# An antibody Fv against a DUF2007 domain

This site on a DUF2007 domain-containing protein from Alphaproteobacteria poses a mixed chemical problem. One helix presents glutamates, histidine and arginine, which are costly to strip of water unless they find polar partners. A neighboring helix offers mostly alanines, with little side chain to grip.

Target sequence: MKEVFRTNDVVKLSYIEHLLREAGIEYFIADQHISAVEGNIGAFPRRVMVPEELLPAAEAALAEVERG

Starting antibody: VH: QVQLVQSGAEVKKPGASVKVSCKASGYTFTSSIFHWVRQAPGQGLEWMGRILANYPDTKYAPRLQDRVTMTRDTSTSTVYMELSSLRSEDTAVYYCARLPPPPSGYWGQGTTVTVSS VL: DVVMTQSPLSLPVTLGQPASISCKSSQSLVSSEGTTFLNWFQQRPGQSPRRLIYEASNRASGVPDRFSGSGSGTDFTLKISRVEAEDVGVYYCMQDLQTPFTFGQGTRLEIK

Predicted complex (target, then binder):
């Protein structure tokens, strides 16, 4: 599984789900895991993960989505 | 204003092939996912498959996968659907569509393909 | 394949009266993230289809508010609160949860 996109924006995440399903691409939504051992708690963006062999197709399907 | 303009009506004999074109005009051809959907006379809609405009990747409905080929030509902003080994039950209106995630979506005007002996 | 079943298949309606169309899927259309992949399309006579509703209940751009969608899991409903003459046509539900994407058989709405 490889990360194709990450975002904190719930609306953008829903849009990405629709694009990937429209393209028929398997995906998984994961939280970023950050260690809190030293008390450092950062942002926890949602990560869009796809099978490695599908990464180029997923990137193409998501080309219209603004990263940020 | 995005427009999808399809090629004209075709009449074919059983066993032949047909290739329907769909020319996109407007904003961003290369960031699009194009679908083909057909509708037999008096019948409902059947999804045939999709092609990515900017990467050579296709997915076809399993029922059609042995007979359908989808291609694109980015220089002319055109996608194609070719259906081989035509049968009478392939008589239908063939639509190309951009079914981007909601709220948007665009359909071509349809191309009538008639298969008759 | 996900089977989509619509009822009724023919729906004669008096102008100004409500109309209701049912769609049932052979499996849940809800993703693990809670998004429902159910759409409604309208096809007016002699025209290409257009999307009315996405995510079971959200109206697509330019769709009048007399159209509404509801439902969850496997059971969905399209409602028209006050039918107008321009609403004549065939209505399809469609799932885009997984390929192959599949449509219901269609419901033909007519003015009686």
């Amino acid at each position: 599984m490889k990360e194709v996109f990450r975002t904190n924006d719930v609306v953008k995440l829903s849009y990405i789900e629709h694009l990937l399903r429209e393209a028929g691409i398997e995906y998984f939504i994961a939280d970023q895991h950050i260690s809190a051992v030293e008390g450092n708690i950062g942002a926890f963006p949602r990560r869009v993960m796809v099978p490695e062999e599908l990464l180029p197709a997923a990137e193409a399907a998501l080309a219209e989505v603004e990263r940020g | 204003q995005v427009q999808l303009v399809q090629s004209g009506a075709e009449v074919k004999k059983p066993g032949a092939s047909v290739k329907v074109s769909c020319k996109a005009s407007g904003y961003t051809f290369t960031s699009s996912i194009f679908h083909w959907v057909r509708q037999a006379p008096g019948q409902g809609l059947e999804w045939m498959g999709r092609i990515l405009a900017n990467y050579p990747d296709t997915k076809y409905a399993p029922r059609l996968q042995d007979r359908v080929t989808m291609t694109r030509d980015t220089s002319t902003s055109t996608v194609y659907m070719e259906l081989s080994s035509l049968r009478s039950e392939d008589t239908a209106v063939y639509y190309c569509a951009r079914l981007p995630p909601p709220p948007s979506g665009y359909w071509g005007q349809g191309t009538t393909v008639t298969v008759s002996s | 394949d996900v089977v989509m079943t619509q009822s009724p298949l023919s729906l004669p309606v008096t102008l100004g009266q409500p109309a209701s169309i049912s769609c049932k899927s052979s499996q849940s259309l809800v993703s693990s993230e809670g998004t429902t992949f159910l759409n409604w399309f309208q096809q007016r006579p002699g025209q290409s289809p257009r999307r009315l509703i996405y995510e079971a209940s959200n109206r697509a751009s330019g769709v009048p508010d007399r159209f509404s969608g509801s439902g969850s899991g496997t059971d969905f409903t399209l409602k028209i609160s006050r039918v107008e003459a321009e609403d004549v046509g065939v209505y399809y539900c469609m799932q885009d949860l997984q390929t192959p994407f599949t449509f219901g058989q269609g419901t033909r709405l007519e003015i009686k």

All structures here are modeled, and every effect on binding is a prediction drawn from them, not a measurement. HC and LC mark the binder's heavy and light chains, each numbered sequentially. The parent is the best design so far.

## Around target Glu17 and Ala23

The first mutant changes LC glutamate 33 to aspartate. In CDR-L1, the glutamate lies against target Glu17 and Ile29 and forms a salt bridge with target Arg46. The mutation is predicted to make the binder far less sticky toward the target. No reliable bound arrangement emerges, so the new contacts are unknown. Possibly the shorter side chain keeps its charge near Glu17 while reaching Arg46 less well. The parent stays.

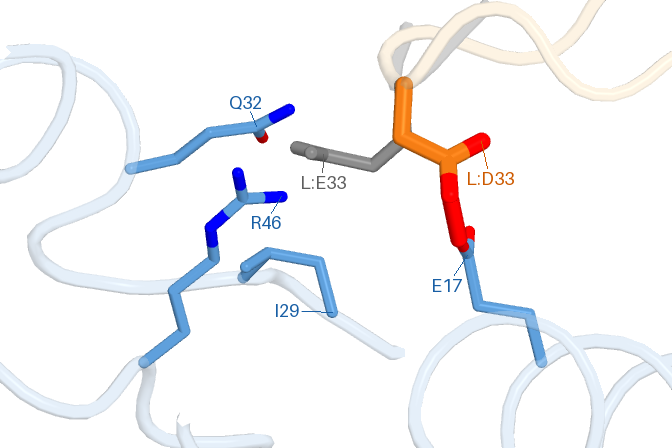
LC glutamate 33 to aspartate, with the old side chain gray, the new one orange, and target Glu17, Ile29, Gln32 and Arg46 blue. These views use one predicted model apiece and draw its polar contacts as dashes; the discussion ignores those that don't recur across predictions.

The next mutation is HC arginine 50 to tyrosine, in CDR-H2. The arginine touches target Ala23 and hydrogen-bonds to its backbone. Following this change, the binder is expected to bind much less tightly, and arginine is kept. The mutant cannot be placed on the target with confidence. A rigid ring probably cannot reproduce the way arginine presents a donor to the backbone.

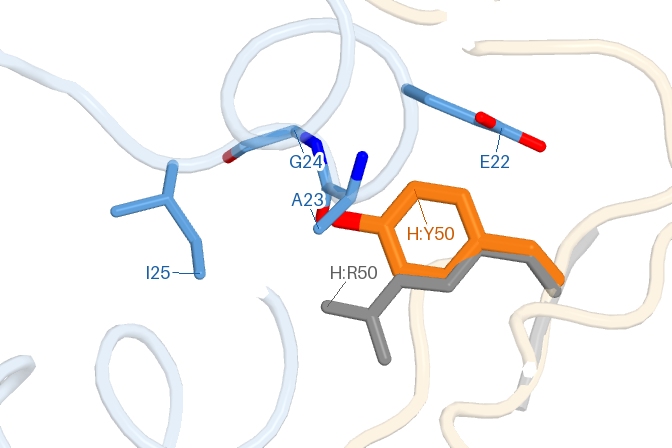
HC arginine 50 to tyrosine, overlaid on the parent's pose, with target Glu22, Ala23, Gly24 and Ile25.

LC glutamate 33 to leucine replaces the acid that contacts target Glu17 and Ile29 and pairs with target Arg46. This variant is a stronger predicted binder than the parent and becomes the new parent. Leucine gives up the salt bridge, keeps the other contacts and also reaches target Leu13. Nonpolar packing, with no negative charge beside Glu17, seems to be worth more here than the ion pair.

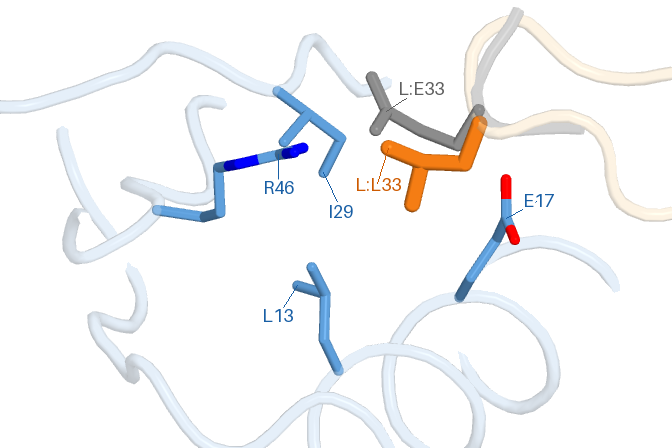
LC glutamate 33 to leucine, with target Leu13, Glu17, Ile29 and Arg46.

## Target Glu22 and the alanine patch

HC histidine 35 to aspartate alters a CDR-H1 residue that rests against target Glu22 and hydrogen-bonds to it. Versus the parent, the mutant is predicted to bind far worse, and it is dropped. The aspartate still touches Glu22, bringing like charges together. Elsewhere, HC Arg98 gains a salt bridge to target Glu64, while HC Pro101 loses target His18, among other shifts. Replacing a hydrogen-bond partner with a repelling charge likely outweighs any gain.

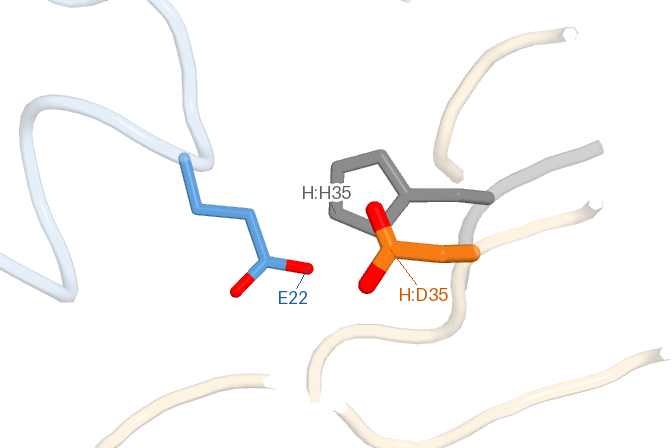
HC histidine 35 to aspartate, with target Glu22.

HC tyrosine 55 to aspartate changes the CDR-H2 ring that covers target Pro56, Ala57 and Ala60. In the model, this renders the binder much less sticky, so tyrosine stays. Aspartate only grazes Pro56 and Ala60. A short, charged side chain is presumably a poor cover for this nonpolar patch.

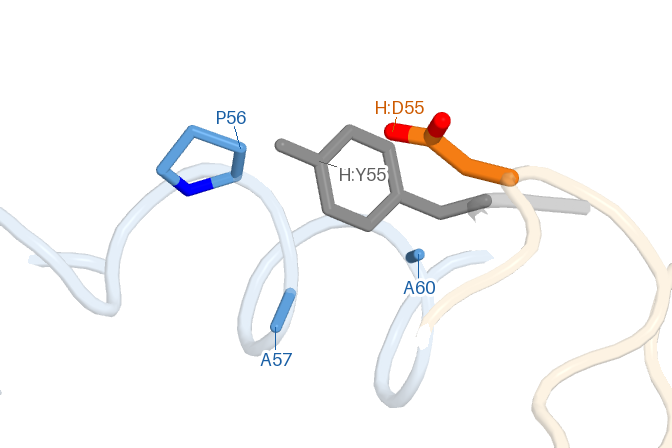
HC tyrosine 55 to aspartate, with target Pro56, Ala57 and Ala60.

## Around target Arg21 and Ala23

LC leucine 97 to aspartate falls in CDR-L3, where the leucine leans on target Arg21 and hydrogen-bonds to it through its own backbone. After this mutation, the binder is expected to hold the target less tightly, and leucine is retained. Yet aspartate keeps the backbone bond and forms a salt bridge with Arg21, while several HC contacts shift. The contacts do not readily explain the loss, though an ion pair may fail to repay the cost of dehydrating its charges.

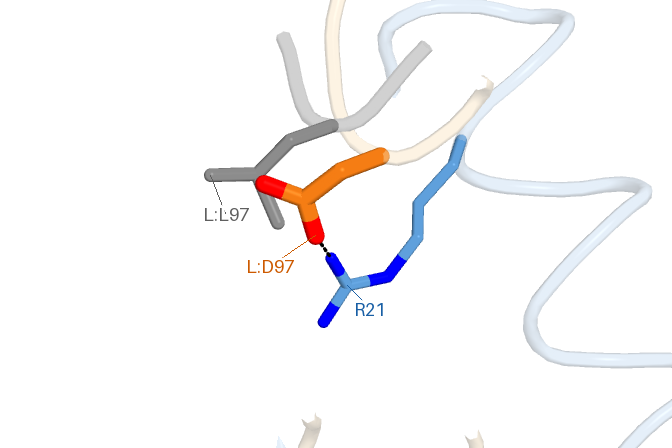
LC leucine 97 to aspartate, with target Arg21.

HC arginine 50 to lysine puts a different positive side chain at the position that bonds to the backbone of target Ala23. The lysine variant is computed to be a far weaker binder than the parent and is discarded. It has no dependable docked structure. Together with the tyrosine result, this suggests that the site needs arginine's reach and hydrogen-bonding geometry, which charge alone does not supply.

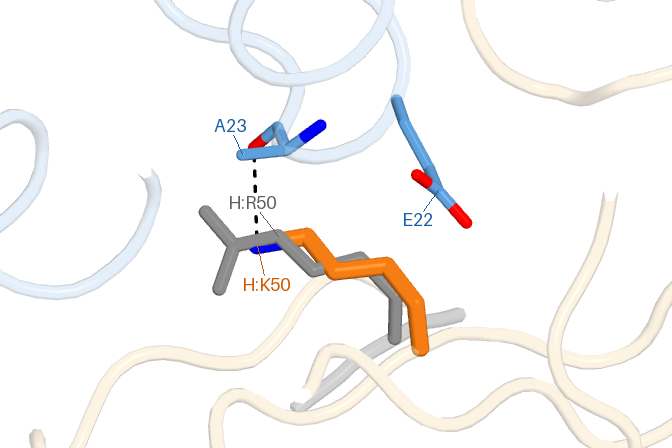
HC arginine 50 to lysine, with target Glu22 and Ala23.

LC phenylalanine 37 to histidine swaps the CDR-L1 ring that lies across target Glu17, His18 and Arg21. Compared with the parent, the mutant binds worse in the model, so phenylalanine remains. Histidine keeps His18 and Arg21 but loses Glu17, and the hydrogen bond from LC Thr35 to that glutamate also disappears. The smaller, more polar ring probably covers the helix less fully.

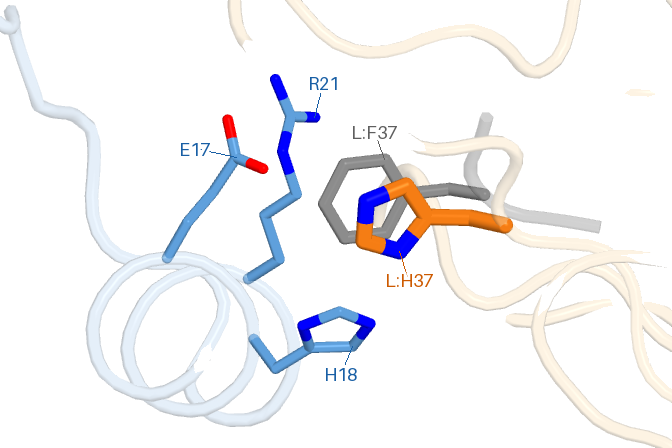
LC phenylalanine 37 to histidine, with target Glu17, His18 and Arg21.

LC aspartate 96 to threonine changes a CDR-L3 residue that only brushes target Arg21. The mutation is predicted to make the binder stickier, and it joins LC Leu33 in the parent. Threonine is just as marginal a contact, and the differences appear elsewhere. HC Ser31 meets target Ala63, HC Leu99 meets target Glu22, and LC Glu55 hydrogen-bonds to target Ser14, while HC Ile33 leaves target Ala23. The benefit may be indirect, through loop positioning or less negative charge near an acidic helix.

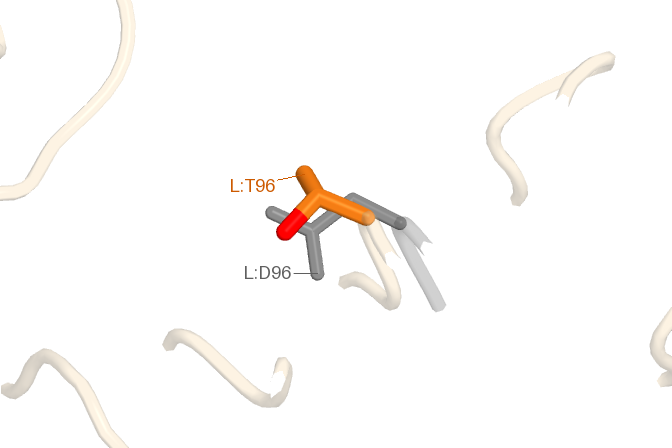
LC aspartate 96 to threonine, with no target residue near enough to be drawn.

## CDR-H2 and CDR-L1 against the helices

HC asparagine 54 to tyrosine enlarges a CDR-H2 residue that sits against target Ala60. Following the change, the binder is expected to bind far less tightly, and the parent stands. Tyrosine finds no lasting target contact, and HC Leu99 loses touch with target Glu22. The ring may be too bulky to settle at this spot.

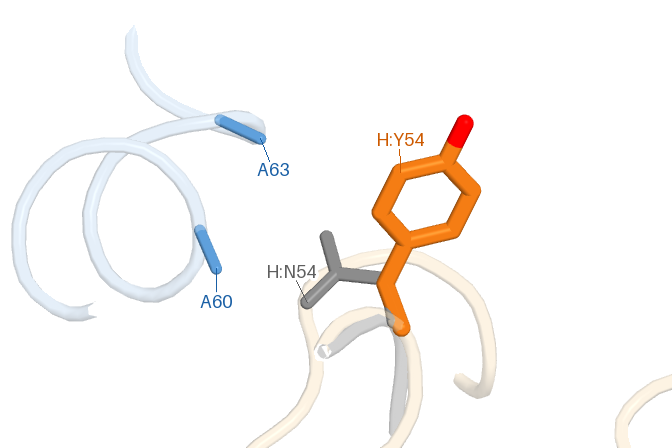
HC asparagine 54 to tyrosine, with target Ala60 and Ala63.

HC tyrosine 55 to methionine puts a flexible chain in place of the ring over target Pro56, Ala57 and Ala60. This variant is about the same as the parent in predicted binding and is not carried forward. Methionine covers the same residues. Set beside the aspartate result, this implies that nonpolar bulk matters more here than aromaticity.

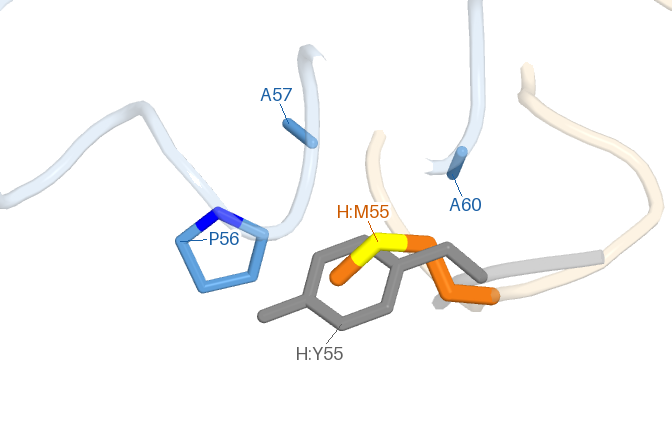
HC tyrosine 55 to methionine, with target Pro56, Ala57 and Ala60.

LC phenylalanine 37 to tyrosine adds a hydroxyl to the ring contacting target Glu17, His18 and Arg21. Versus the parent, the mutant is modeled to bind about equally well, and phenylalanine stays. Tyrosine preserves the packing and hydrogen-bonds to Glu17 and the His18 backbone. However, LC Thr35 loses its bond to target Glu17, and some HC contacts shift. The gains and losses plausibly cancel.

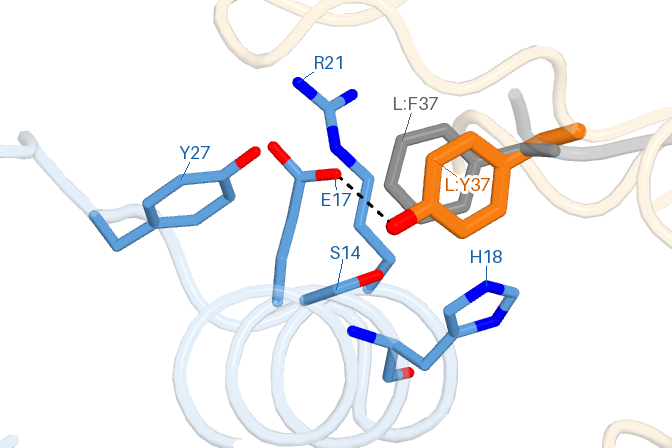
LC phenylalanine 37 to tyrosine, with target Ser14, Glu17, His18, Arg21 and Tyr27.

HC asparagine 54 to methionine replaces the small amide on target Ala60 with a longer, nonpolar chain. The prediction is a less sticky binder, so asparagine is kept. Methionine still touches Ala60, leaving the loss unexplained by contacts. Since tyrosine also fares poorly, a compact polar residue may suit the loop's shape.

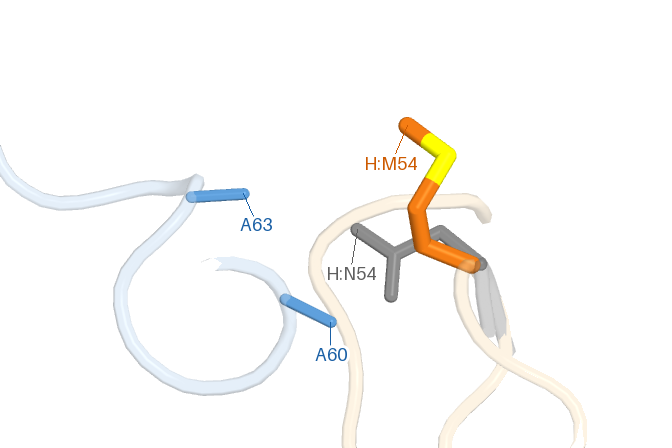
HC asparagine 54 to methionine, with target Ala60 and Ala63.

## Target Arg21 and Glu22

LC leucine 97 to aspartate returns, now beside LC Thr96. In this parent, the leucine's only contact is its backbone hydrogen bond to target Arg21. With the mutation, the binder is expected to bind about as tightly as the parent, which stays unchanged. A salt bridge to Arg21 replaces the backbone bond. The swap may cost less than before because leucine now has no packing to lose.

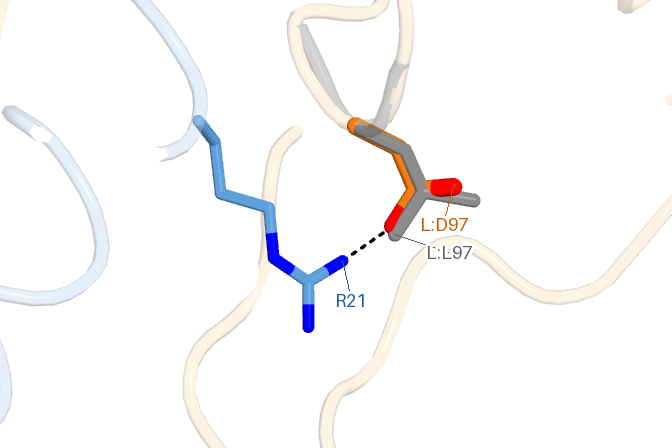
LC leucine 97 to aspartate, with target Arg21.

HC isoleucine 33 to valine shortens a CDR-H1 side chain that rests on target Glu22. The valine variant is a weaker predicted binder than the parent and is set aside. Valine also touches Glu22, so the contacts give no clear cause, although the smaller residue may fit less snugly.

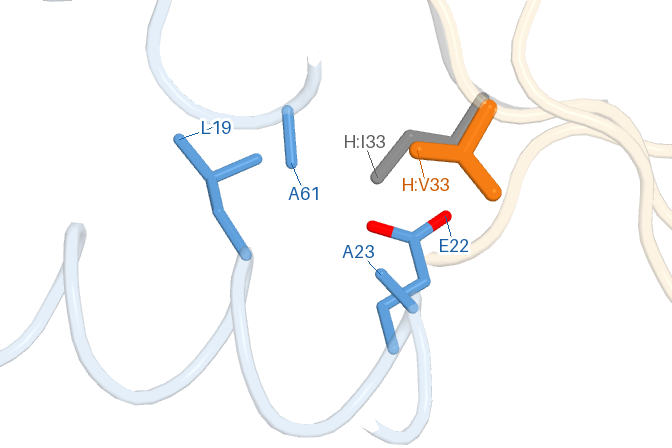
HC isoleucine 33 to valine, with target Leu19, Glu22, Ala23 and Ala61.

## The whole interface

The best design carries LC glutamate 33 to leucine and LC aspartate 96 to threonine. It is predicted to bind far better than the starting antibody, with moderate confidence in the modeled interface.

Final antibody: VH: QVQLVQSGAEVKKPGASVKVSCKASGYTFTSSIFHWVRQAPGQGLEWMGRILANYPDTKYAPRLQDRVTMTRDTSTSTVYMELSSLRSEDTAVYYCARLPPPPSGYWGQGTTVTVSS VL: DVVMTQSPLSLPVTLGQPASISCKSSQSLVSSLGTTFLNWFQQRPGQSPRRLIYEASNRASGVPDRFSGSGSGTDFTLKISRVEAEDVGVYYCMQTLQTPFTFGQGTRLEIK

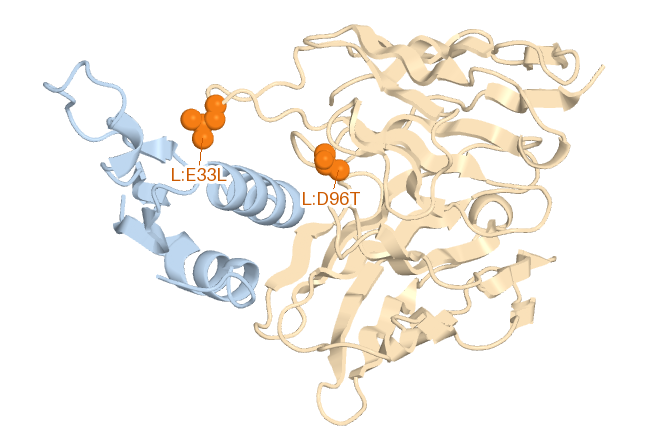
The final complex, with the target pale blue, the binder pale orange and the side chains that differ from the start as orange spheres.

On the heavy chain, the predictions favor arginine at HC 50 for the backbone of target Ala23, with histidine at HC 35 and isoleucine at HC 33 against target Glu22. The target's proline and alanine patch is best served by a sizable packing residue at HC 55, either tyrosine or methionine, beside a compact asparagine at HC 54.

On the light chain, they favor nonpolar leucine at LC 33 near target Glu17 and Ile29, phenylalanine or tyrosine at LC 37 across the charged helix, and neutral threonine at LC 96.

They argue against aspartate at HC 35, HC 55 and LC 33, lysine or tyrosine at HC 50, larger residues at HC 54, and smaller ones at HC 33 and LC 37. A salt bridge from LC 97 to target Arg21 brings no predicted gain. Overall, this site appears to reward close packing and well-placed hydrogen bonds more than added ion pairs.